Designing a minibinder against a bacterial HEPN domain-containing protein

Target sequence: MSAFQHTELAGGRWAEMTLAEQMLNIGSEVSRANRWKSKGNEEQCHRAADRALELISLTIDAQRGKHDLGEFCRLYEVLADYYYGDNIYQTDPVKLQRSFDIFYATETSRQ

Starting binder sequence: MPKSIRYFLRFLKFMRTGKGSAEEKREAYREVLSNPDVTDAEKEVARYQYRRFPSARRAILLR

Co-folded model of the target and the binder:
């Protein structure tokens, strides 16, 4: 699944996916952004980062009133800071990628 | 860089550096929430951050 403009996904398709599926898709964009960043390709890195930020924004919108938003809000903050900001949080891109895997494993455990 | 992210990062940096008074931080917060170029999701993130760090006191955010 490739990311695209929010208007089509905001129509409901993204919200119909499980949180685990959503996090896999966001993590895929983060992986792509990290690869471009390591190659010094800022333009392509930002394109992938933009898709990741757009998707997590859709998750926040879809989960309002249904889920504690703290994890998603912190994720947005970290992504924006790392790819566009001053890296205030000193994010390790390997640990960042791993956090999506951990979220997926936790979510699919069903309690 | 998307325009909304630029406004959001300015807000985040201001809140995190601790340089402004509590009143200045409240004003920055209100400005972000009223900015039509900031997305609804970004406003939610700003609300989350402001509730966690409502004053000029340093915050232990990075546990």
């Amino acid at each position: 699944m490739s990311a695209f403009q929010h208007t089509e996904l905001a129509g409901g398709r993204w919200a119909e996916m499980t949180l685990a599926e959503q996090m896999l898709n966001i993590g895929s964009e983060v992986s792509r952004a990290n690869r471009w960043k390591s190659k010094g390709n800022e333009e392509q890195c930002h394109r992938a980062a933009d898709r990741a930020l757009e998707l997590i924004s859709l998750t926040i919108d879809a989960q309002r009133g249904k889920h504690d938003l703290g994890e998603f809000c912190r994720l947005y903050e970290v992504l924006a800071d790392y790819y566009y900001g001053d890296n205030i949080y000193q994010t390790d891109p390997v640990k960042l990628q791993r956090s999506f895997d951990i979220f997926y494993a936790t979510e699919t455990s069903r309690q | 860089m998307p325009k909304s992210i630029r406004y959001f990062l300015r807000f985040l940096k201001f809140m995190r550096t601790g340089k402004g008074s509590a009143e200045e931080k409240r004003e920055a917060y209100r400005e972000v929430l009223s900015n039509p170029d900031v997305t609804d999701a970004e406003k939610e993130v700003a609300r989350y951050q402001y509730r966690r760090f409502p004053s000029a006191r340093r915050a232990i955010l990075l546990r």

All structures and binding outcomes here are computed predictions about the interface, and none has been tested by experiment.

1. In binder helix 3, V45 rests against target C73 and Y76, and Y48 against target G70 and C73. What do V45M and Y48L do together? Result: They are predicted to diminish binding sharply, and no reliable bound arrangement emerges. The longer methionine may crowd the site, or the tyrosine ring may be missed. The starting binder remains the parent sequence.

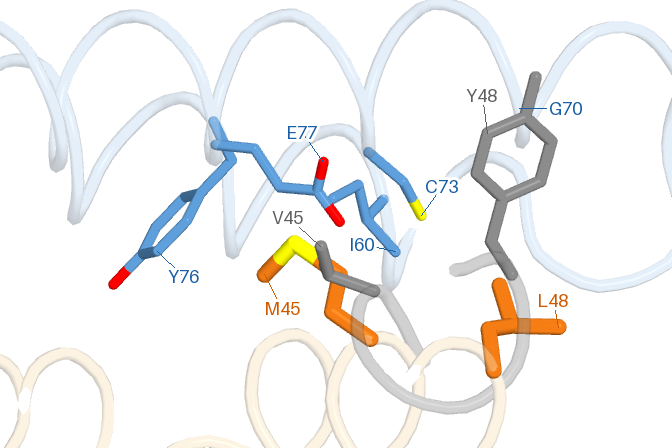
V45M and Y48L near target G70, C73 and Y76, with old side chains gray, new ones orange and target residues blue. Each close-up shows one of several predicted models, with close polar atoms joined by dashes; the text counts only contacts that most of the models share.

2. Also in helix 3, D40 grazes target D61 and R64, A41 touches target S57 and I60, and Q49 hydrogen-bonds to target E77. How do D40Y, A41Q and Q49K fare? Result: This round is predicted to diminish binding. Y40 and Q41 hydrogen-bond to target R64 and D61 respectively, and K49 forms a salt bridge with target E77. However, the binder shifts and its E44 leaves target I60 and L69, which may outweigh those gains.

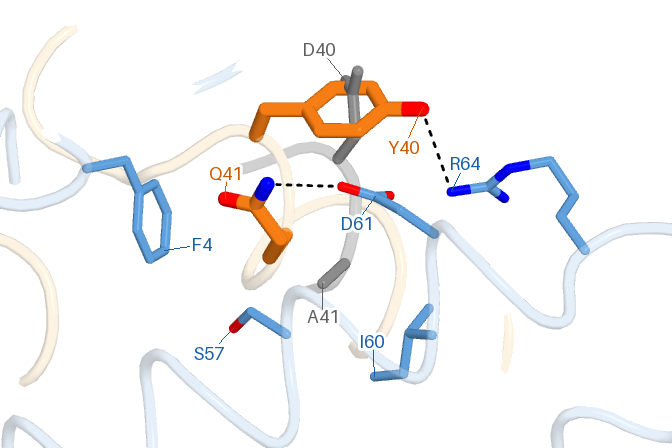
A41Q and D40Y beside target S57, I60, D61 and R64.

3. Binder V45 sits against target C73 and Y76. What follows from V45F alone? Result: Binding is predicted to diminish greatly, with no dependable placement of the binder. A space that suits valine probably cannot hold a phenyl ring.

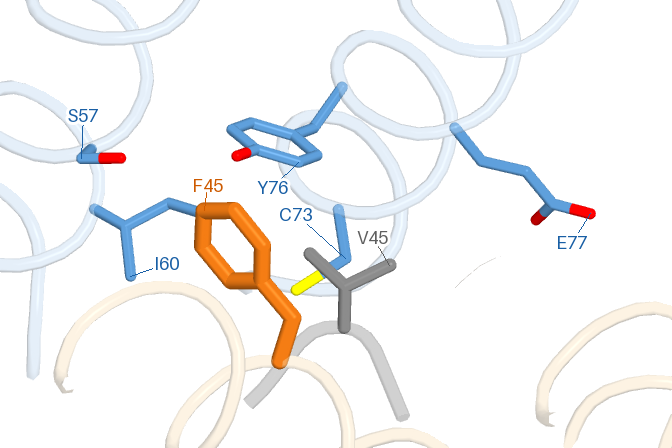
V45F with target C73, Y76 and E77.

4. In binder helix 1, L12 only brushes target E77 and Y89. What is the effect of L12M? Result: The substitution is predicted to boost binding and joins the parent sequence. M12 settles against target E77, perhaps because its flexible, unbranched chain reaches further, although binder P2 and L9 lose touch with target D50 and G85 respectively.

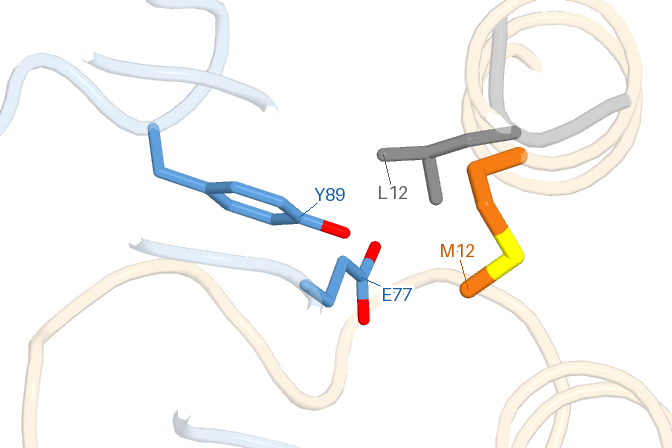
L12M beside target E77 and Y89.

5. Binder R16 in helix 1 lies against target I88 and Y89, A41 meets target S57, and the binder's own I60 in helix 4 has no lasting contact. What happens with R16W, A41Y and I60Y? Result: The set is predicted to diminish binding severely. No convincing complex forms, so the cause is uncertain, though tyrosine may be too bulky at position 41.

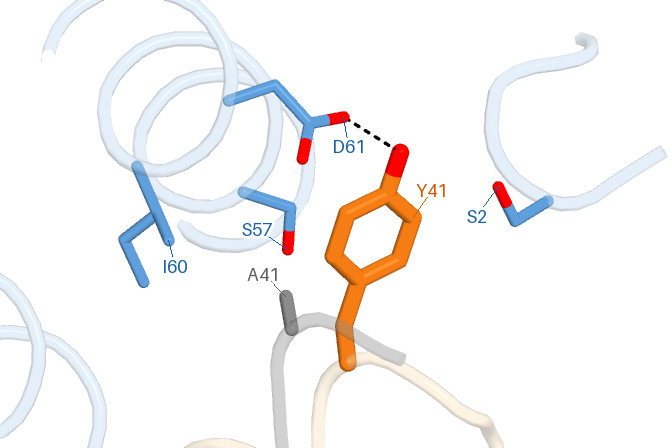
A41Y near target S57, I60 and D61.

6. Binder A41 touches target S57, E42 hydrogen-bonds to target Y76, and R57 in helix 4 lies against the like-charged target R74. What comes of A41M, E42F and R57W? Result: Greatly diminished binding is predicted. W57 nestles among target E71, R74, L75 and F103, but F42 cannot make the hydrogen bond. The binder also moves, drawing its P2 off target Y84 and its F8 off target A80. The added hydrophobic contact apparently fails to compensate.

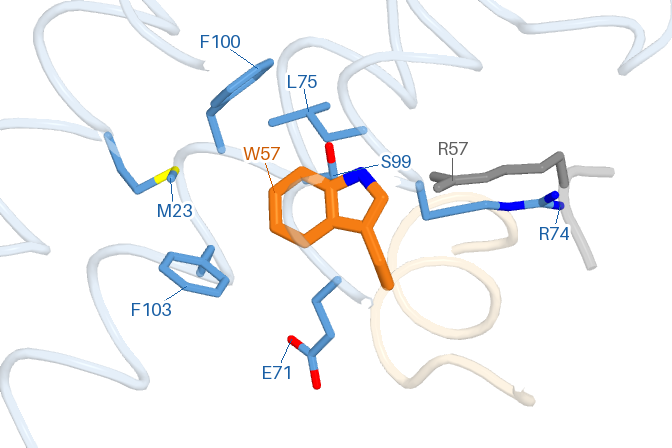
R57W among target E71, R74, L75 and F103, with the old binder laid onto the new pose.

7. Binder F8 in helix 1 covers target Y76, E77 and A80, R47 in helix 3 is near target R64, and R58 in helix 4 skims target Y89. How do F8R, R47E and R58P perform? Result: They are predicted to diminish binding markedly. None of the new residues holds a target contact. Losing the aromatic ring is a plausible cause, and proline may also disturb helix 4.

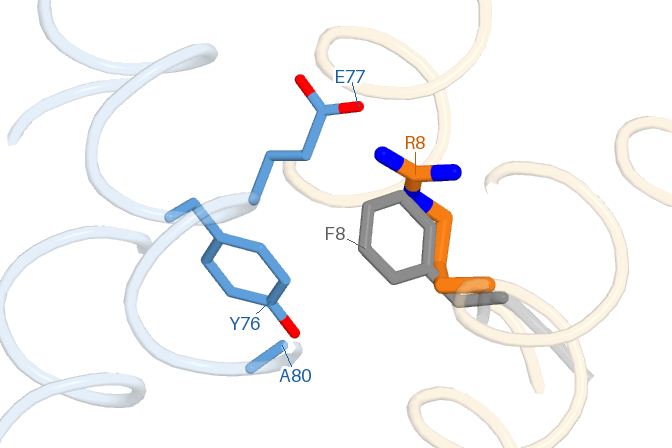
F8R with target Y76, E77 and A80.

8. Binder K13 in helix 1 forms a salt bridge with D86 in a target loop. What does K13L do? Result: This single substitution is predicted to diminish binding steeply. L13 merely grazes target D86 and I88. Binder L9 and M12 gain contacts, but these seem a poor exchange for the charge pair.

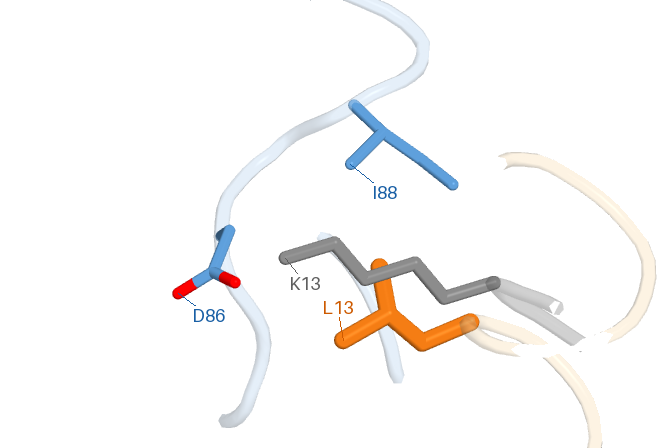
K13L beside target D86 and I88.

9. G20, in a binder loop, has no regular target partner, while Q49 hydrogen-bonds to target E77. What do G20R and Q49R bring? Result: The pair is predicted to boost binding, and both are carried forward. R49 forms a salt bridge with target E77 and a hydrogen bond to target Y89, despite lying near target R74. R20 makes no stable contact, so R49 is the likelier contributor, though it is not tested alone. Its guanidinium group may link partners that the lysine of round 2 does not.

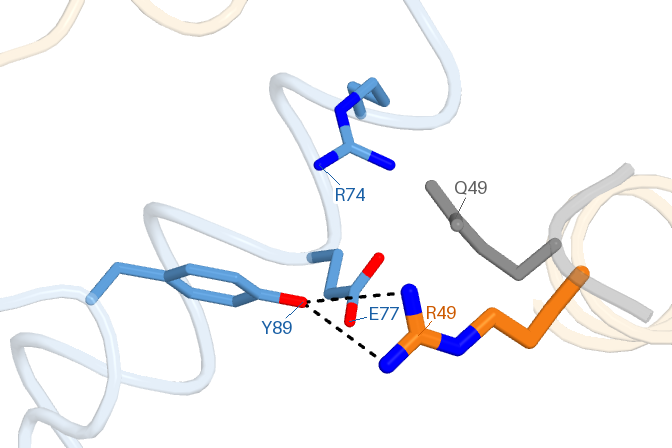
Q49R among target R74, E77 and Y89.

10. Binder E42 lies against target Y76 and hydrogen-bonds to it, whereas V32 in helix 2 and the terminal R63 have no persistent target contact. What about V32F, E42Q and R63Q? Result: A boost in binding is predicted, and all three enter the parent sequence. Q42 keeps the hydrogen bond, F32 and Q63 stay off the interface, and binder I5 gains contact with target L53. A neutral amide may suit this acidic surface, or F32 may firm up the fold, but the contacts do not settle it.

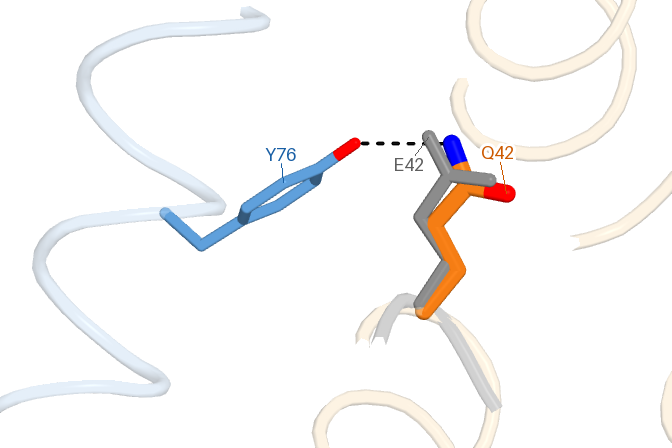
E42Q beside target Y76.

11. Binder F8 covers target Y76, E77 and A80, and A41 meets target S57 and I60. Binder Y48 touches target G70 and C73 and now hydrogen-bonds to target R74. How do F8W, A41E and Y48V fare? Result: They are predicted to diminish binding drastically, leaving no trustworthy pose. Each reshapes a packing site, so none can be singled out.

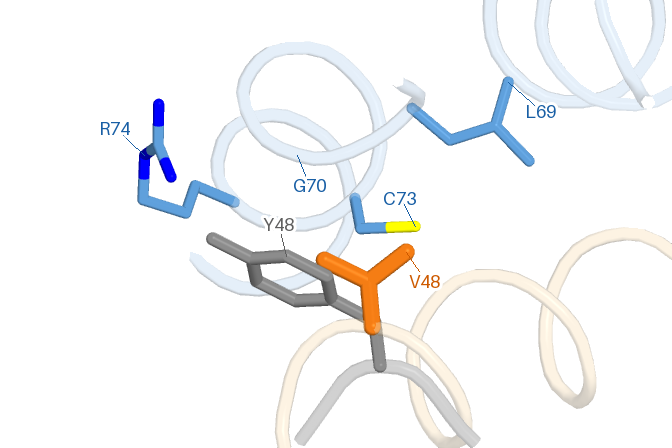
Y48V near target G70, C73 and R74, with the variant laid onto the earlier design's pose.

12. In binder helix 1, I5 leans on target L53 and Y84. What is the effect of I5L? Result: Predicted binding is essentially unchanged, and the parent sequence keeps I5. Leucine reaches the same partners, suggesting that either hydrophobic shape fits, although binder F8 loses contact with target E77.

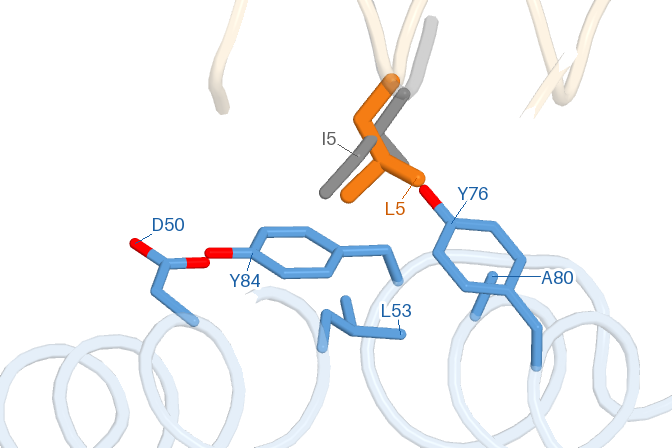
I5L near target L53 and Y84.

13. Binder M1 touches target Y84, F8 spans target Y76, E77 and A80, and Y48 engages target G70, C73 and R74. What follows from M1I, F8L and Y48D? Result: Binding is predicted to diminish. I1 still meets target Y84, but L8 retains only target Y76, and D48 only target C73. The smaller side chains probably cover too little of the surface that the rings occupied.

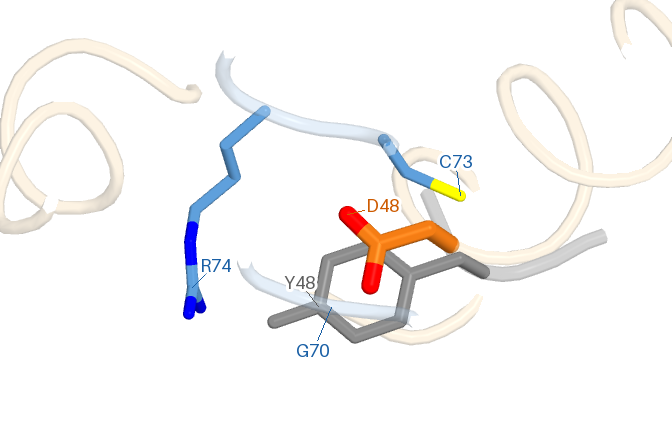
Y48D with target G70, C73 and R74.

14. Binder M1 and I5 share target Y84, I5 also meets target L53, and Y48 hydrogen-bonds to target R74. What do M1I, I5L and Y48E do? Result: The combination is predicted to diminish binding. I1 and L5 preserve the earlier contacts, while E48 lies along target L69, G70 and C73 without the hydrogen bond. Since I5L alone is neutral, the lost tyrosine is a likely cause, though M1I may contribute.

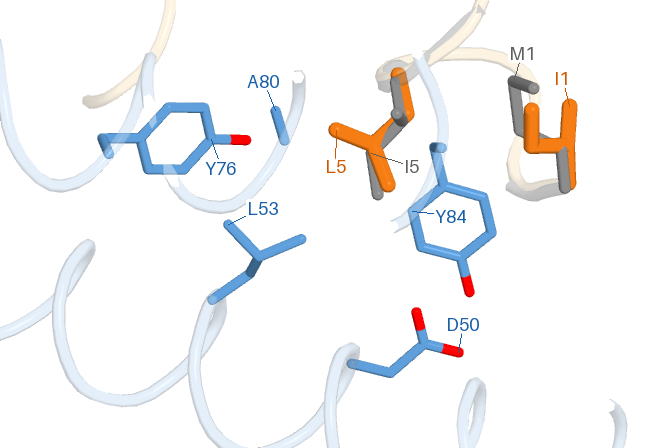
I5L and M1I near target L53, Y76 and Y84.

15. P2, in the binder's opening loop, touches target Y84, and Y48 engages target G70, C73 and R74. How do P2L and Y48W perform? Result: Diminished binding is predicted. W48 contacts target D68, G70 and C73 but lacks the hydrogen bond to R74. Binder M1 also leaves target Y84, and A41 leaves target I60. The tyrosine hydroxyl may matter, as may the rigidity of proline.

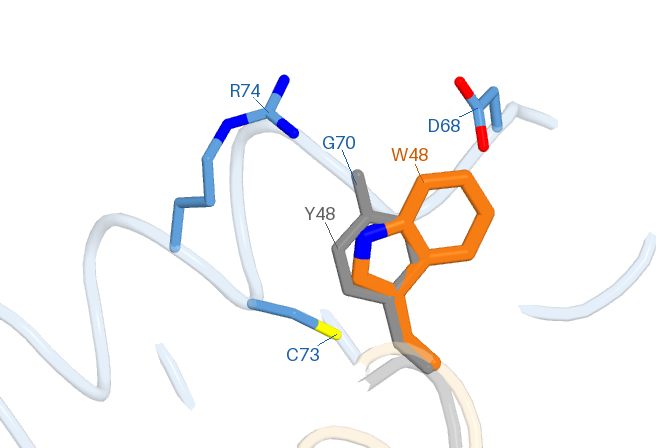
Y48W near target D68, G70, C73 and R74.

16. Binder I5 rests on target L53 and Y84, and F8 on target Y76, E77 and A80. What comes of I5L with F8L? Result: The pair is predicted to diminish binding. L5 picks up target A80, but L8 reaches only target Y76, and binder P2 parts from target Y84. Comparison with round 12 points to F8L, probably because leucine cannot span the target helix as the ring does.

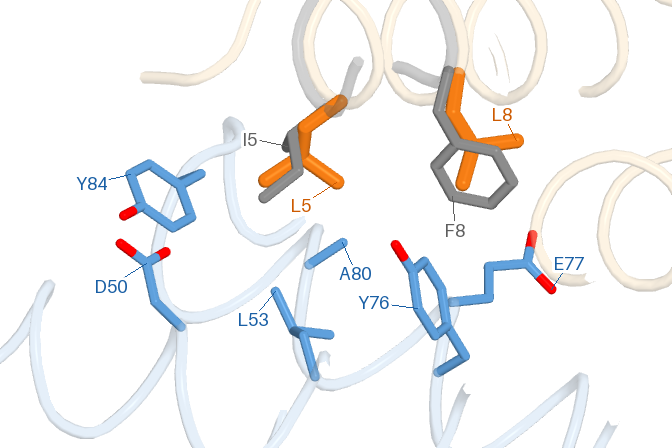
I5L and F8L with target L53, Y76, E77, A80 and Y84.

17. Binder I5 meets target L53 and Y84, E44 touches target I60 and forms a salt bridge with target R64, and L61 in helix 4 has no lasting contact. What happens with I5V, E44W and L61I? Result: Predicted binding stays about level, so the parent sequence stands. The binder shifts, V5 keeps only target Y84, and R49 loses its hydrogen bond to target Y89. W44 lying against target R64, and binder P2 reaching target D50, may offset the losses.

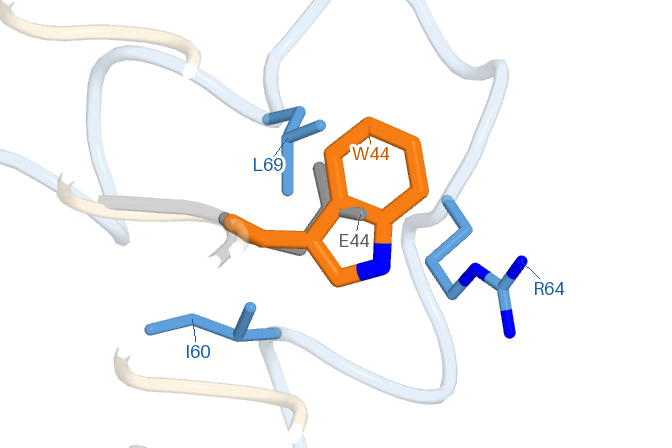
E44W beside target I60, R64 and L69.

The best design combines L12M, G20R, V32F, E42Q, Q49R and R63Q, which together are predicted to boost binding greatly over the start.

Final sequence: MPKSIRYFLRFMKFMRTGKRSAEEKREAYREFLSNPDVTDAQKEVARYRYRRFPSARRAILLQ

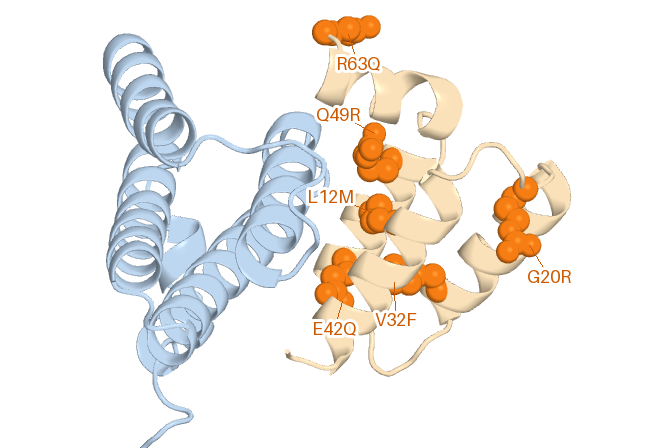
The final complex, with the target pale blue, the binder pale orange and side chains that differ from the start as orange spheres.

The predictions favor an interface carried by binder helices 1 and 3. In and just before helix 1, hydrophobic M1, P2, I5 and L9 gather around target Y84, with leucine also tolerated at position 5. Phenylalanine at 8 spans target Y76, E77 and A80, methionine at 12 reaches target E77, and R16 rests on target I88. Lysine is strongly preferred to leucine at 13, although its salt bridge is not a steady feature of the final model.

In helix 3, the predictions favor compact side chains at 41 and 45, glutamine at 42 to hydrogen-bond with target Y76, tyrosine at 48 to cover target G70 and C73 and bond to R74, and arginine at 49 to link target E77 and Y89. The salt bridge from binder E44 to target R64 appears replaceable. The clearest things to avoid are a bulky ring at 45 and leucine at 8 or 13. Enlarging A41 or replacing Y48 also looks unfavorable, though that evidence comes only from combined substitutions.